# Minibinder interactions with peptide deformylase

The target is peptide deformylase.

Target sequence: MARRKRRKRTASVPKVAGSPTVDKHPQDCTEGPFRIRLYSDPVLRERALPVQEITDVERKLAEDMLTTMYTSPIGVGLAAPQVGILKRLIVIDLNRNDPEGTPWVLFNPKIHSLEGETIEEEGCLSFPGITADVRRAAKAVVTAQDIDGEPIQIEGEDLLARALQHEIDHLDGILFIDHISGLRRQLLRGKLRKLQQSQQKKNKN

Starting minibinder: MTREEKIKAYIEELEFYLEMMKEYAKEMEEPEPDTEYEETYFESSLRKYELARKNFLENLAEFIKFLKQ

Predicted complex (target, then binder):
Amino acid sequence: MARRKRRKRTASVPKVAGSPTVDKHPQDCTEGPFRIRLYSDPVLRERALPVQEITDVERKLAEDMLTTMYTSPIGVGLAAPQVGILKRLIVIDLNRNDPEGTPWVLFNPKIHSLEGETIEEEGCLSFPGITADVRRAAKAVVTAQDIDGEPIQIEGEDLLARALQHEIDHLDGILFIDHISGLRRQLLRGKLRKLQQSQQKKNKN
Amino acid sequence: MTREEKIKAYIEELEFYLEMMKEYAKEMEEPEPDTEYEETYFESSLRKYELARKNFLENLAEFIKFLKQ
């Protein structure tokens, strides 16, 4: 269950004023600009490349990723590989129903430090109908570049820390199911195979 | 599953993660193609290696616990 952390939006690490200002209400889209890639599309396992220069092309990509994420009723984060683009870019909005909330848009994010441990249920837009409990750090300090290419630092706790770790994993081809081991991962294999087989039927038709 | 089938499944999981660890360790030893990628490529391979190692150790601990039953 995603929890809205209004205090973190206003108190943790201030967002740079140049961060993207996607208006969540006037951009009423019934369909996003991108198709979200589903497991087991090979692109989800690829390593994304650093963004060397942040231009209007990269800014447009970030806006289109946000629009794509917002057309899903439940997504709070998206990584560029999930839309078939192998660039190190993630977007996160834990307050997506707040028209005055500002999403995170992070280029070249890197985990600087991790602290503590929590276990919470996760899902992913690339894994419809599949959730699992995932162990992650409770706090994450992440460095990145904002929409203007300026360095920023995010000190995430709880849901934000979890979202940051989840989305950064995508940039390395790491999927949330990779954090589930032993017999629990084997029990999920049936659901994963059904999803994979559904994708194969679509490709043949 | 039978006990024999569970033993086989644990061994297969251990083999899977060991092979992943070998692959990512090899990646960490390879020359970087570009200085701009050096930190990202090594850090990415290290993260994948550490995850595979964590999963290997957890599966091994579960297997040992199962064998004691």

None of these binders has been made or assayed, so all structures and binding effects are predictions.

## Helix 2 and the face of helix 1

The first design carries L51M. On binder helix 2, L51 rests against target D178 and H179. Predicted binding is reduced, and the starting sequence remains the incumbent. The variant cannot be placed reliably on the target, but a compact, branched leucine may fit this surface better than a flexible methionine.

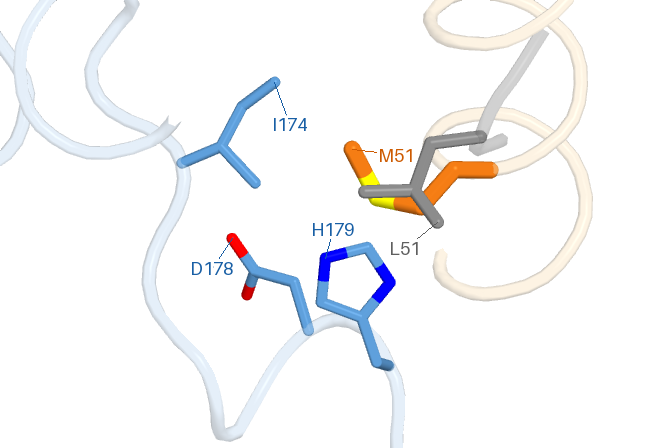
L51M beside target I174, D178 and H179, with the old side chain in gray, the new one in orange and target residues in blue. Dashes in these pictures mark polar contacts in a single prediction; some don't hold up in repeat predictions, and the text doesn't count them.

F16M+P31Q changes a helix 1 phenylalanine that grazes target R185 and a loop proline with no lasting target contact. The result is a far better predicted binder and becomes the incumbent. Neither new side chain holds the target steadily. Elsewhere, binder Y41 gains a hydrogen bond to target R47 and binder K48 packs against that arginine, while binder S44 stops packing there and binder E13 loses its salt bridge to target R185. These small exchanges do not explain so large a gain, and neither mutation can be credited alone.

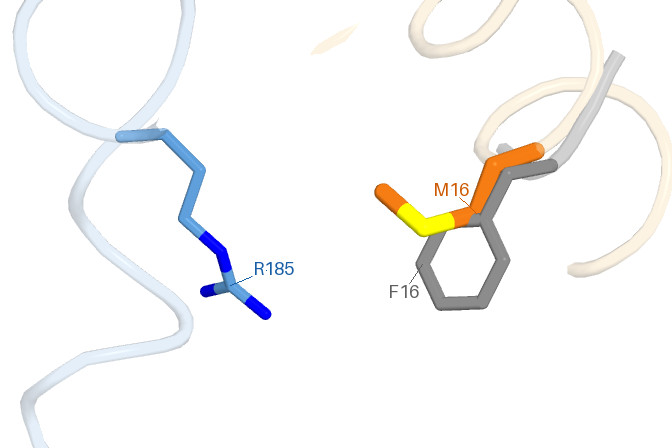
F16M next to target R185.

In E12R+N55A, the original E12 only brushes target R189, whereas N55 hydrogen-bonds to the backbone of target D178 and lies against S181. The design scores far below the incumbent, with no dependable binding mode. Alanine cannot make the side-chain hydrogen bond, and the new arginine may be repelled by target R189. Either could be responsible.

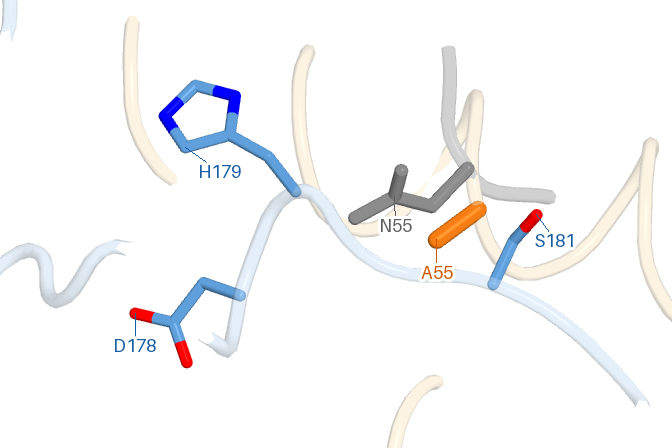
N55A with target D178, H179 and S181.

## Around target R47, D172 and D178

K48H replaces a lysine that lies along target R47 and I174 and donates a hydrogen bond to the backbone of target D172, despite the arginine's nearby positive charge. The mutation is expected to hurt. The binder docks differently, with histidine against target D172 and I174 but without the hydrogen bond. The shorter ring probably cannot reproduce lysine's reach.

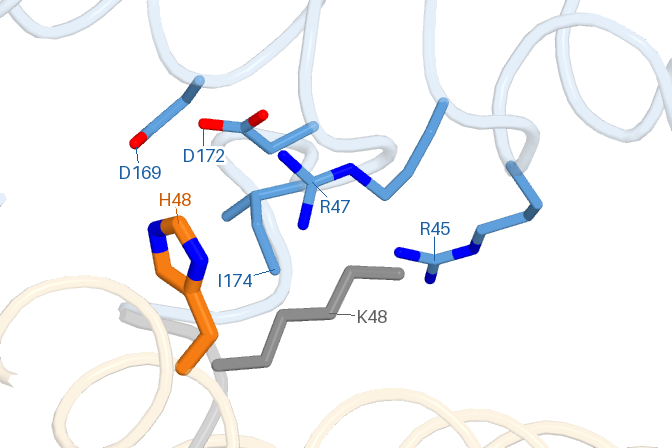
K48H among target R45, R47, D169, D172 and I174.

A25S+Y41N alters A25, which has no steady partner on the target, and Y41, which both packs against and hydrogen-bonds to target R47. This is a poorer predicted binder. Binder S25 stays clear of the target, while N41 still touches the arginine but lacks the hydrogen bond. Binder S44 also replaces K48 in packing there. Losing the tyrosine is the likelier cause, since an aromatic ring suits arginine's flat, charged head, though the pair leaves that unproven.

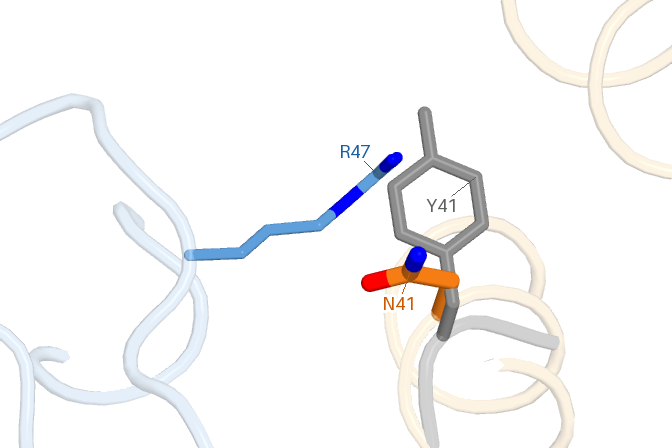
Y41N beside target R47.

With E27K+E39Y, the residues replaced are E27, salt-bridged to target R47, and E39, which skims target K110. Predicted binding is reduced. Binder K27 finds no stable contact, and Y39 remains peripheral. Binder S45 and K48 also let go of target R47, although new packing appears elsewhere. Reversing the charge at position 27 plausibly unsettles the whole cluster around that arginine.

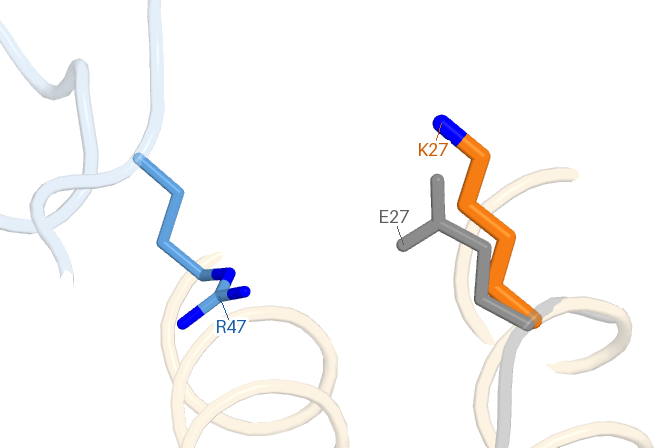
E27K and target R47.

N55K changes only the asparagine that contacts target S181 and the backbone of D178. It scores below the incumbent. Lysine hydrogen-bonds to the backbone of target H179 and I180 instead, while binder Y17 loses target S181 and binder L51 loses target D178. The longer side chain seems to find its new partners at the expense of neighboring packing.

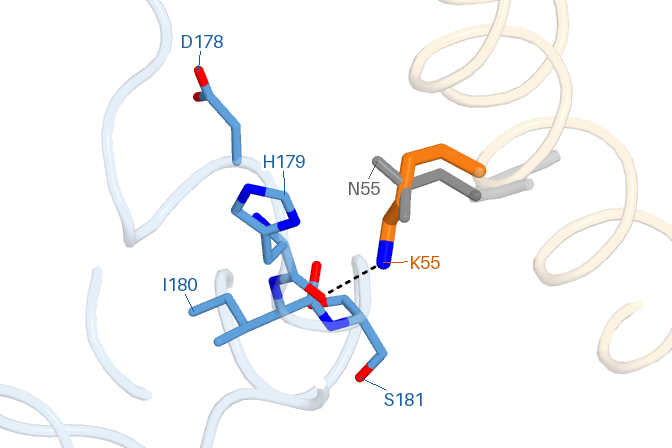
N55K alongside target D178, H179, I180 and S181.

K48R keeps the charge of the lysine that spans target R47, I174 and the D172 backbone. It is predicted to destabilize the complex. Arginine retains those contacts and adds packing against target D172, but the binder shifts. Helix 1 picks up target R45, D178 and R193, while binder Y17, Y37 and T40 come away from target S181, L49 and P50, respectively. The bulkier head group may preserve the local chemistry only by displacing the rest of the binder.

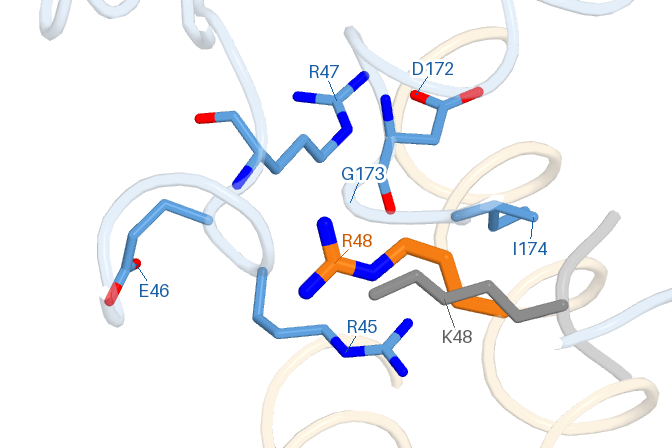
K48R surrounded by target R45, R47, D172 and I174.

## Binder E13 and the surface near target R185

E13L removes a glutamate that hydrogen-bonds to the backbone of target G182 and leans on R185. Predicted binding is essentially unchanged, and the incumbent stays. Leucine packs against both target residues, while binder K48 loses its packing on target R47. Nonpolar contact apparently makes up for the lost hydrogen bond.

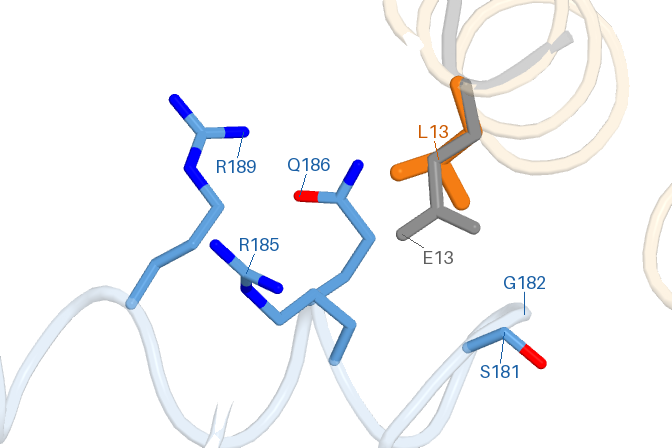
E13L near target G182, R185, Q186 and R189.

E13R+N55L replaces that same glutamate together with the asparagine bonded to the backbone of target D178. The pair is expected to hurt badly, and no trustworthy pose emerges. Arginine would bring positive charge toward target R185 and R189, and leucine cannot supply the asparagine's hydrogen bond, so both are plausible causes.

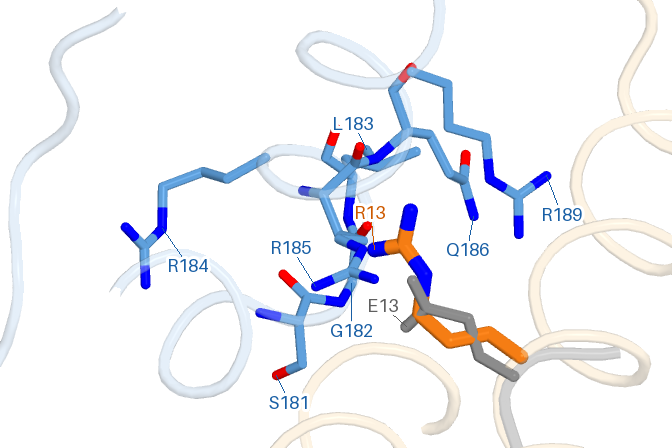
E13R laid onto the incumbent's pose, with target S181 through Q186 and R189.

## The start and middle of helix 2

In E36D+E43G, binder E36 originally sits against target P50, and binder E43 forms a salt bridge with target K110. Predicted binding is sharply reduced. The binder adopts another pose, in which D36 has no lasting contact and G43 only grazes target I111 and L114. Shortening one side chain and removing the other probably costs both attachments, and glycine may also weaken the helix.

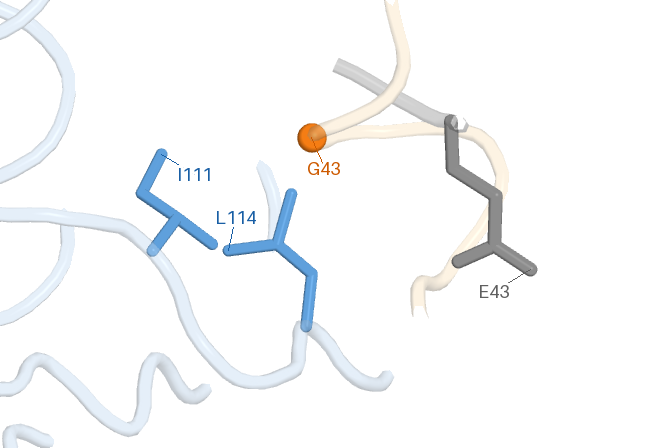
E43G near target I111 and L114, with the previous binder laid onto the new pose.

K48Q puts a neutral amide in place of the lysine contacting target R47, D172 and I174. It scores far below the incumbent and has no reliable placement. Removing a positive charge beside target R47 might look attractive, but histidine and arginine also fall short here. Together they suggest that the site favors lysine's combination of reach, charge and slim shape.

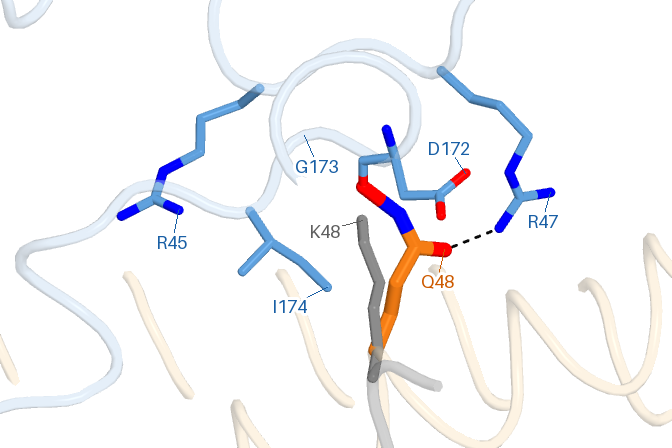
K48Q with target R45, R47, D172 and I174.

## The target segment from D178 to R185

N59T changes a helix 2 asparagine in only glancing contact with target S181 and G182. Predicted binding is improved, and N59T joins F16M+P31Q in the incumbent. Threonine hydrogen-bonds to the backbone of target G182, against which binder E13 now packs. Binder E58 and E62 gain hydrogen bonds to target S181 and the L183 backbone, respectively. A short side chain with a hydroxyl seems to let the helix settle against this loop.

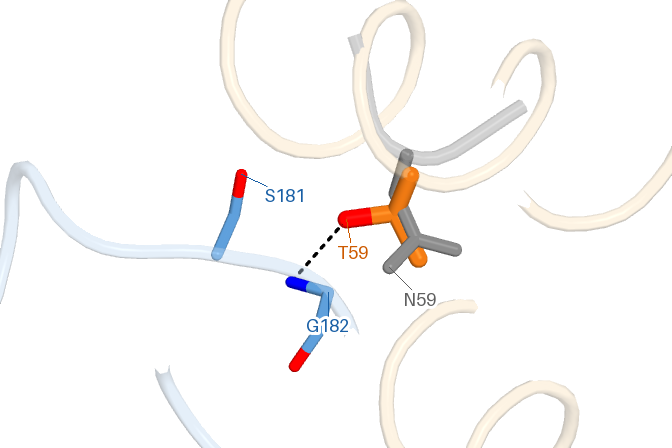
N59T beside target S181 and G182.

N55D swaps the amide that contacts target D178 and S181 for a similarly shaped carboxylate. This is a much poorer predicted binder, with no credible pose. Aspartate cannot donate a hydrogen bond to a backbone carbonyl, and it brings negative charge near target D178. Taken with N55K, this suggests that the position needs a donor of the appropriate length.

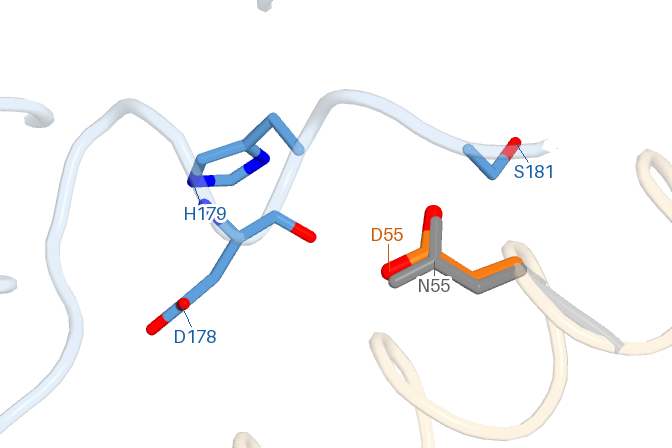
N55D laid onto the incumbent's pose beside target D178, H179 and S181.

T59Y+E62Y replaces two residues that hydrogen-bond to the target backbone, at G182 and L183 respectively. The pair is predicted to destabilize the complex severely, and its placement is too uncertain to give new contacts. Two large rings may crowd a loop that the smaller polar side chains approach closely.

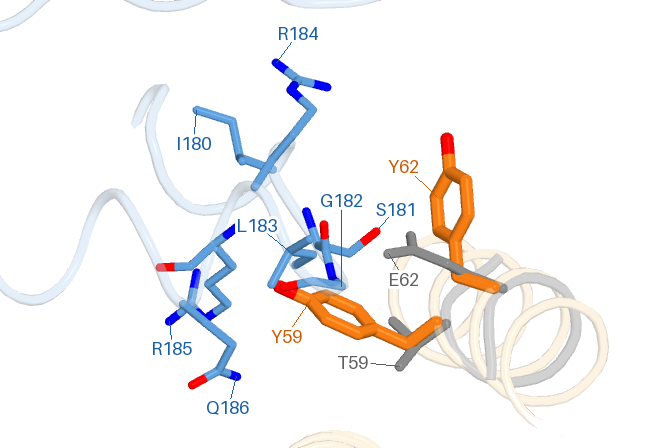
T59Y+E62Y laid onto the incumbent's pose along target I180 through Q186.

E62K reverses the charge of the glutamate bonded to the backbone of target L183. Predicted binding is greatly reduced. Lysine merely brushes target S181, binder E58 and T59 lose their hydrogen bonds to the loop, and binder E13 no longer packs against target S181. Lysine cannot accept a backbone hydrogen bond and may be repelled by nearby target arginines, which could loosen the whole patch.

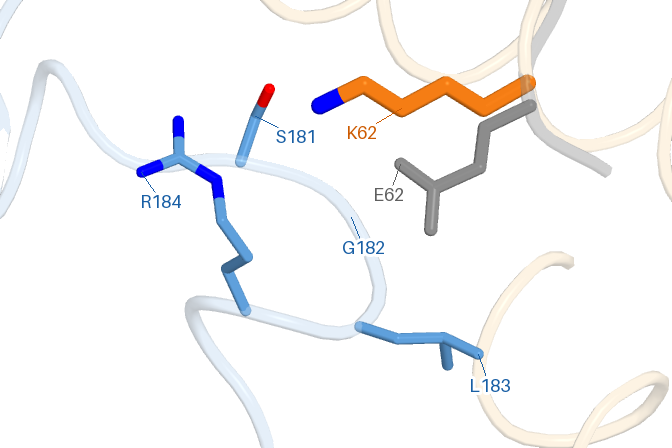
E62K with target S181, G182, L183 and R184.

Y17D+D34K changes a helix 1 tyrosine resting on target S181 and a loop aspartate with no steady target contact. The design scores above the incumbent and replaces it. Binder D17 forms a salt bridge with target R185, while K34 stays free. Binder K6 and Y10 now pack against target L183, and binder E13 trades its contacts with target S181 and G182 for a hydrogen bond from its own backbone to target R185. The new charge pair is the likelier explanation, although neither mutation is tried alone.

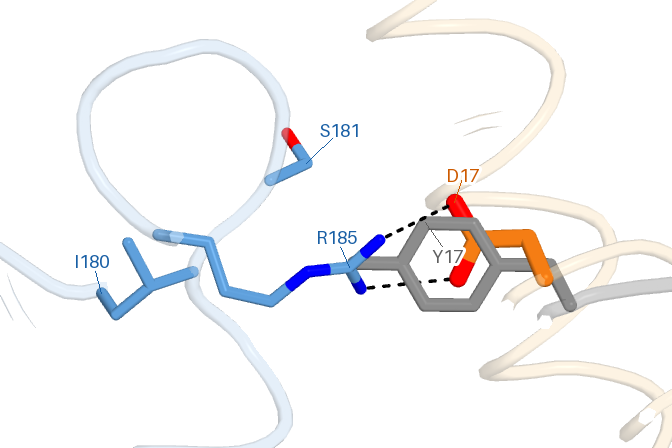
Y17D near target I180, S181 and R185.

## The interface as a whole

The best design carries F16M+Y17D+P31Q+D34K+N59T. It is a far better predicted binder than the starting sequence, and its interface is modelled with confidence.

Final sequence: MTREEKIKAYIEELEMDLEMMKEYAKEMEEQEPKTEYEETYFESSLRKYELARKNFLETLAEFIKFLKQ

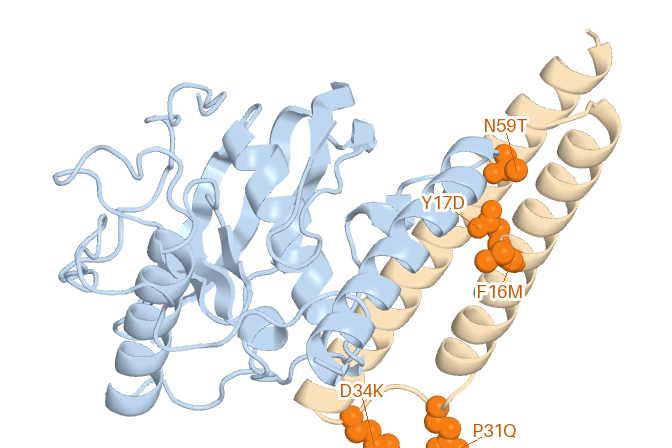
The final complex, with the target in pale blue, the binder in pale orange and side chains that differ from the start as orange spheres.

The predictions favor a binder that lays helix 2 across the target and surrounds target R47, using an acid at binder position 27, tyrosine at 41, serines at 44 and 45, and lysine at 48. The binder's own R47, never mutated, pairs with target D169 and D172. Nearer the start of the helix, binder E36, Y37 and T40 cover target L49 and P50, and binder E43 pairs with target K110.

Farther along, the preferred binder residues are leucine at 51, asparagine at 55 and threonine at 59, the latter two bonding to the target backbone. Glutamate is favored over lysine at 62, although its hydrogen bond does not persist in the final model. On helix 1, acids at 13 and 17 meet the basic patch of target R185 and R189, with leucine tolerated at 13.

The predictions disfavor every replacement tried at binder positions 48 and 55, even conservative ones. On the weaker evidence of paired mutations, they also argue against positive charge at 12, 13 or 27, glycine at 43, and bulky rings at 59 and 62.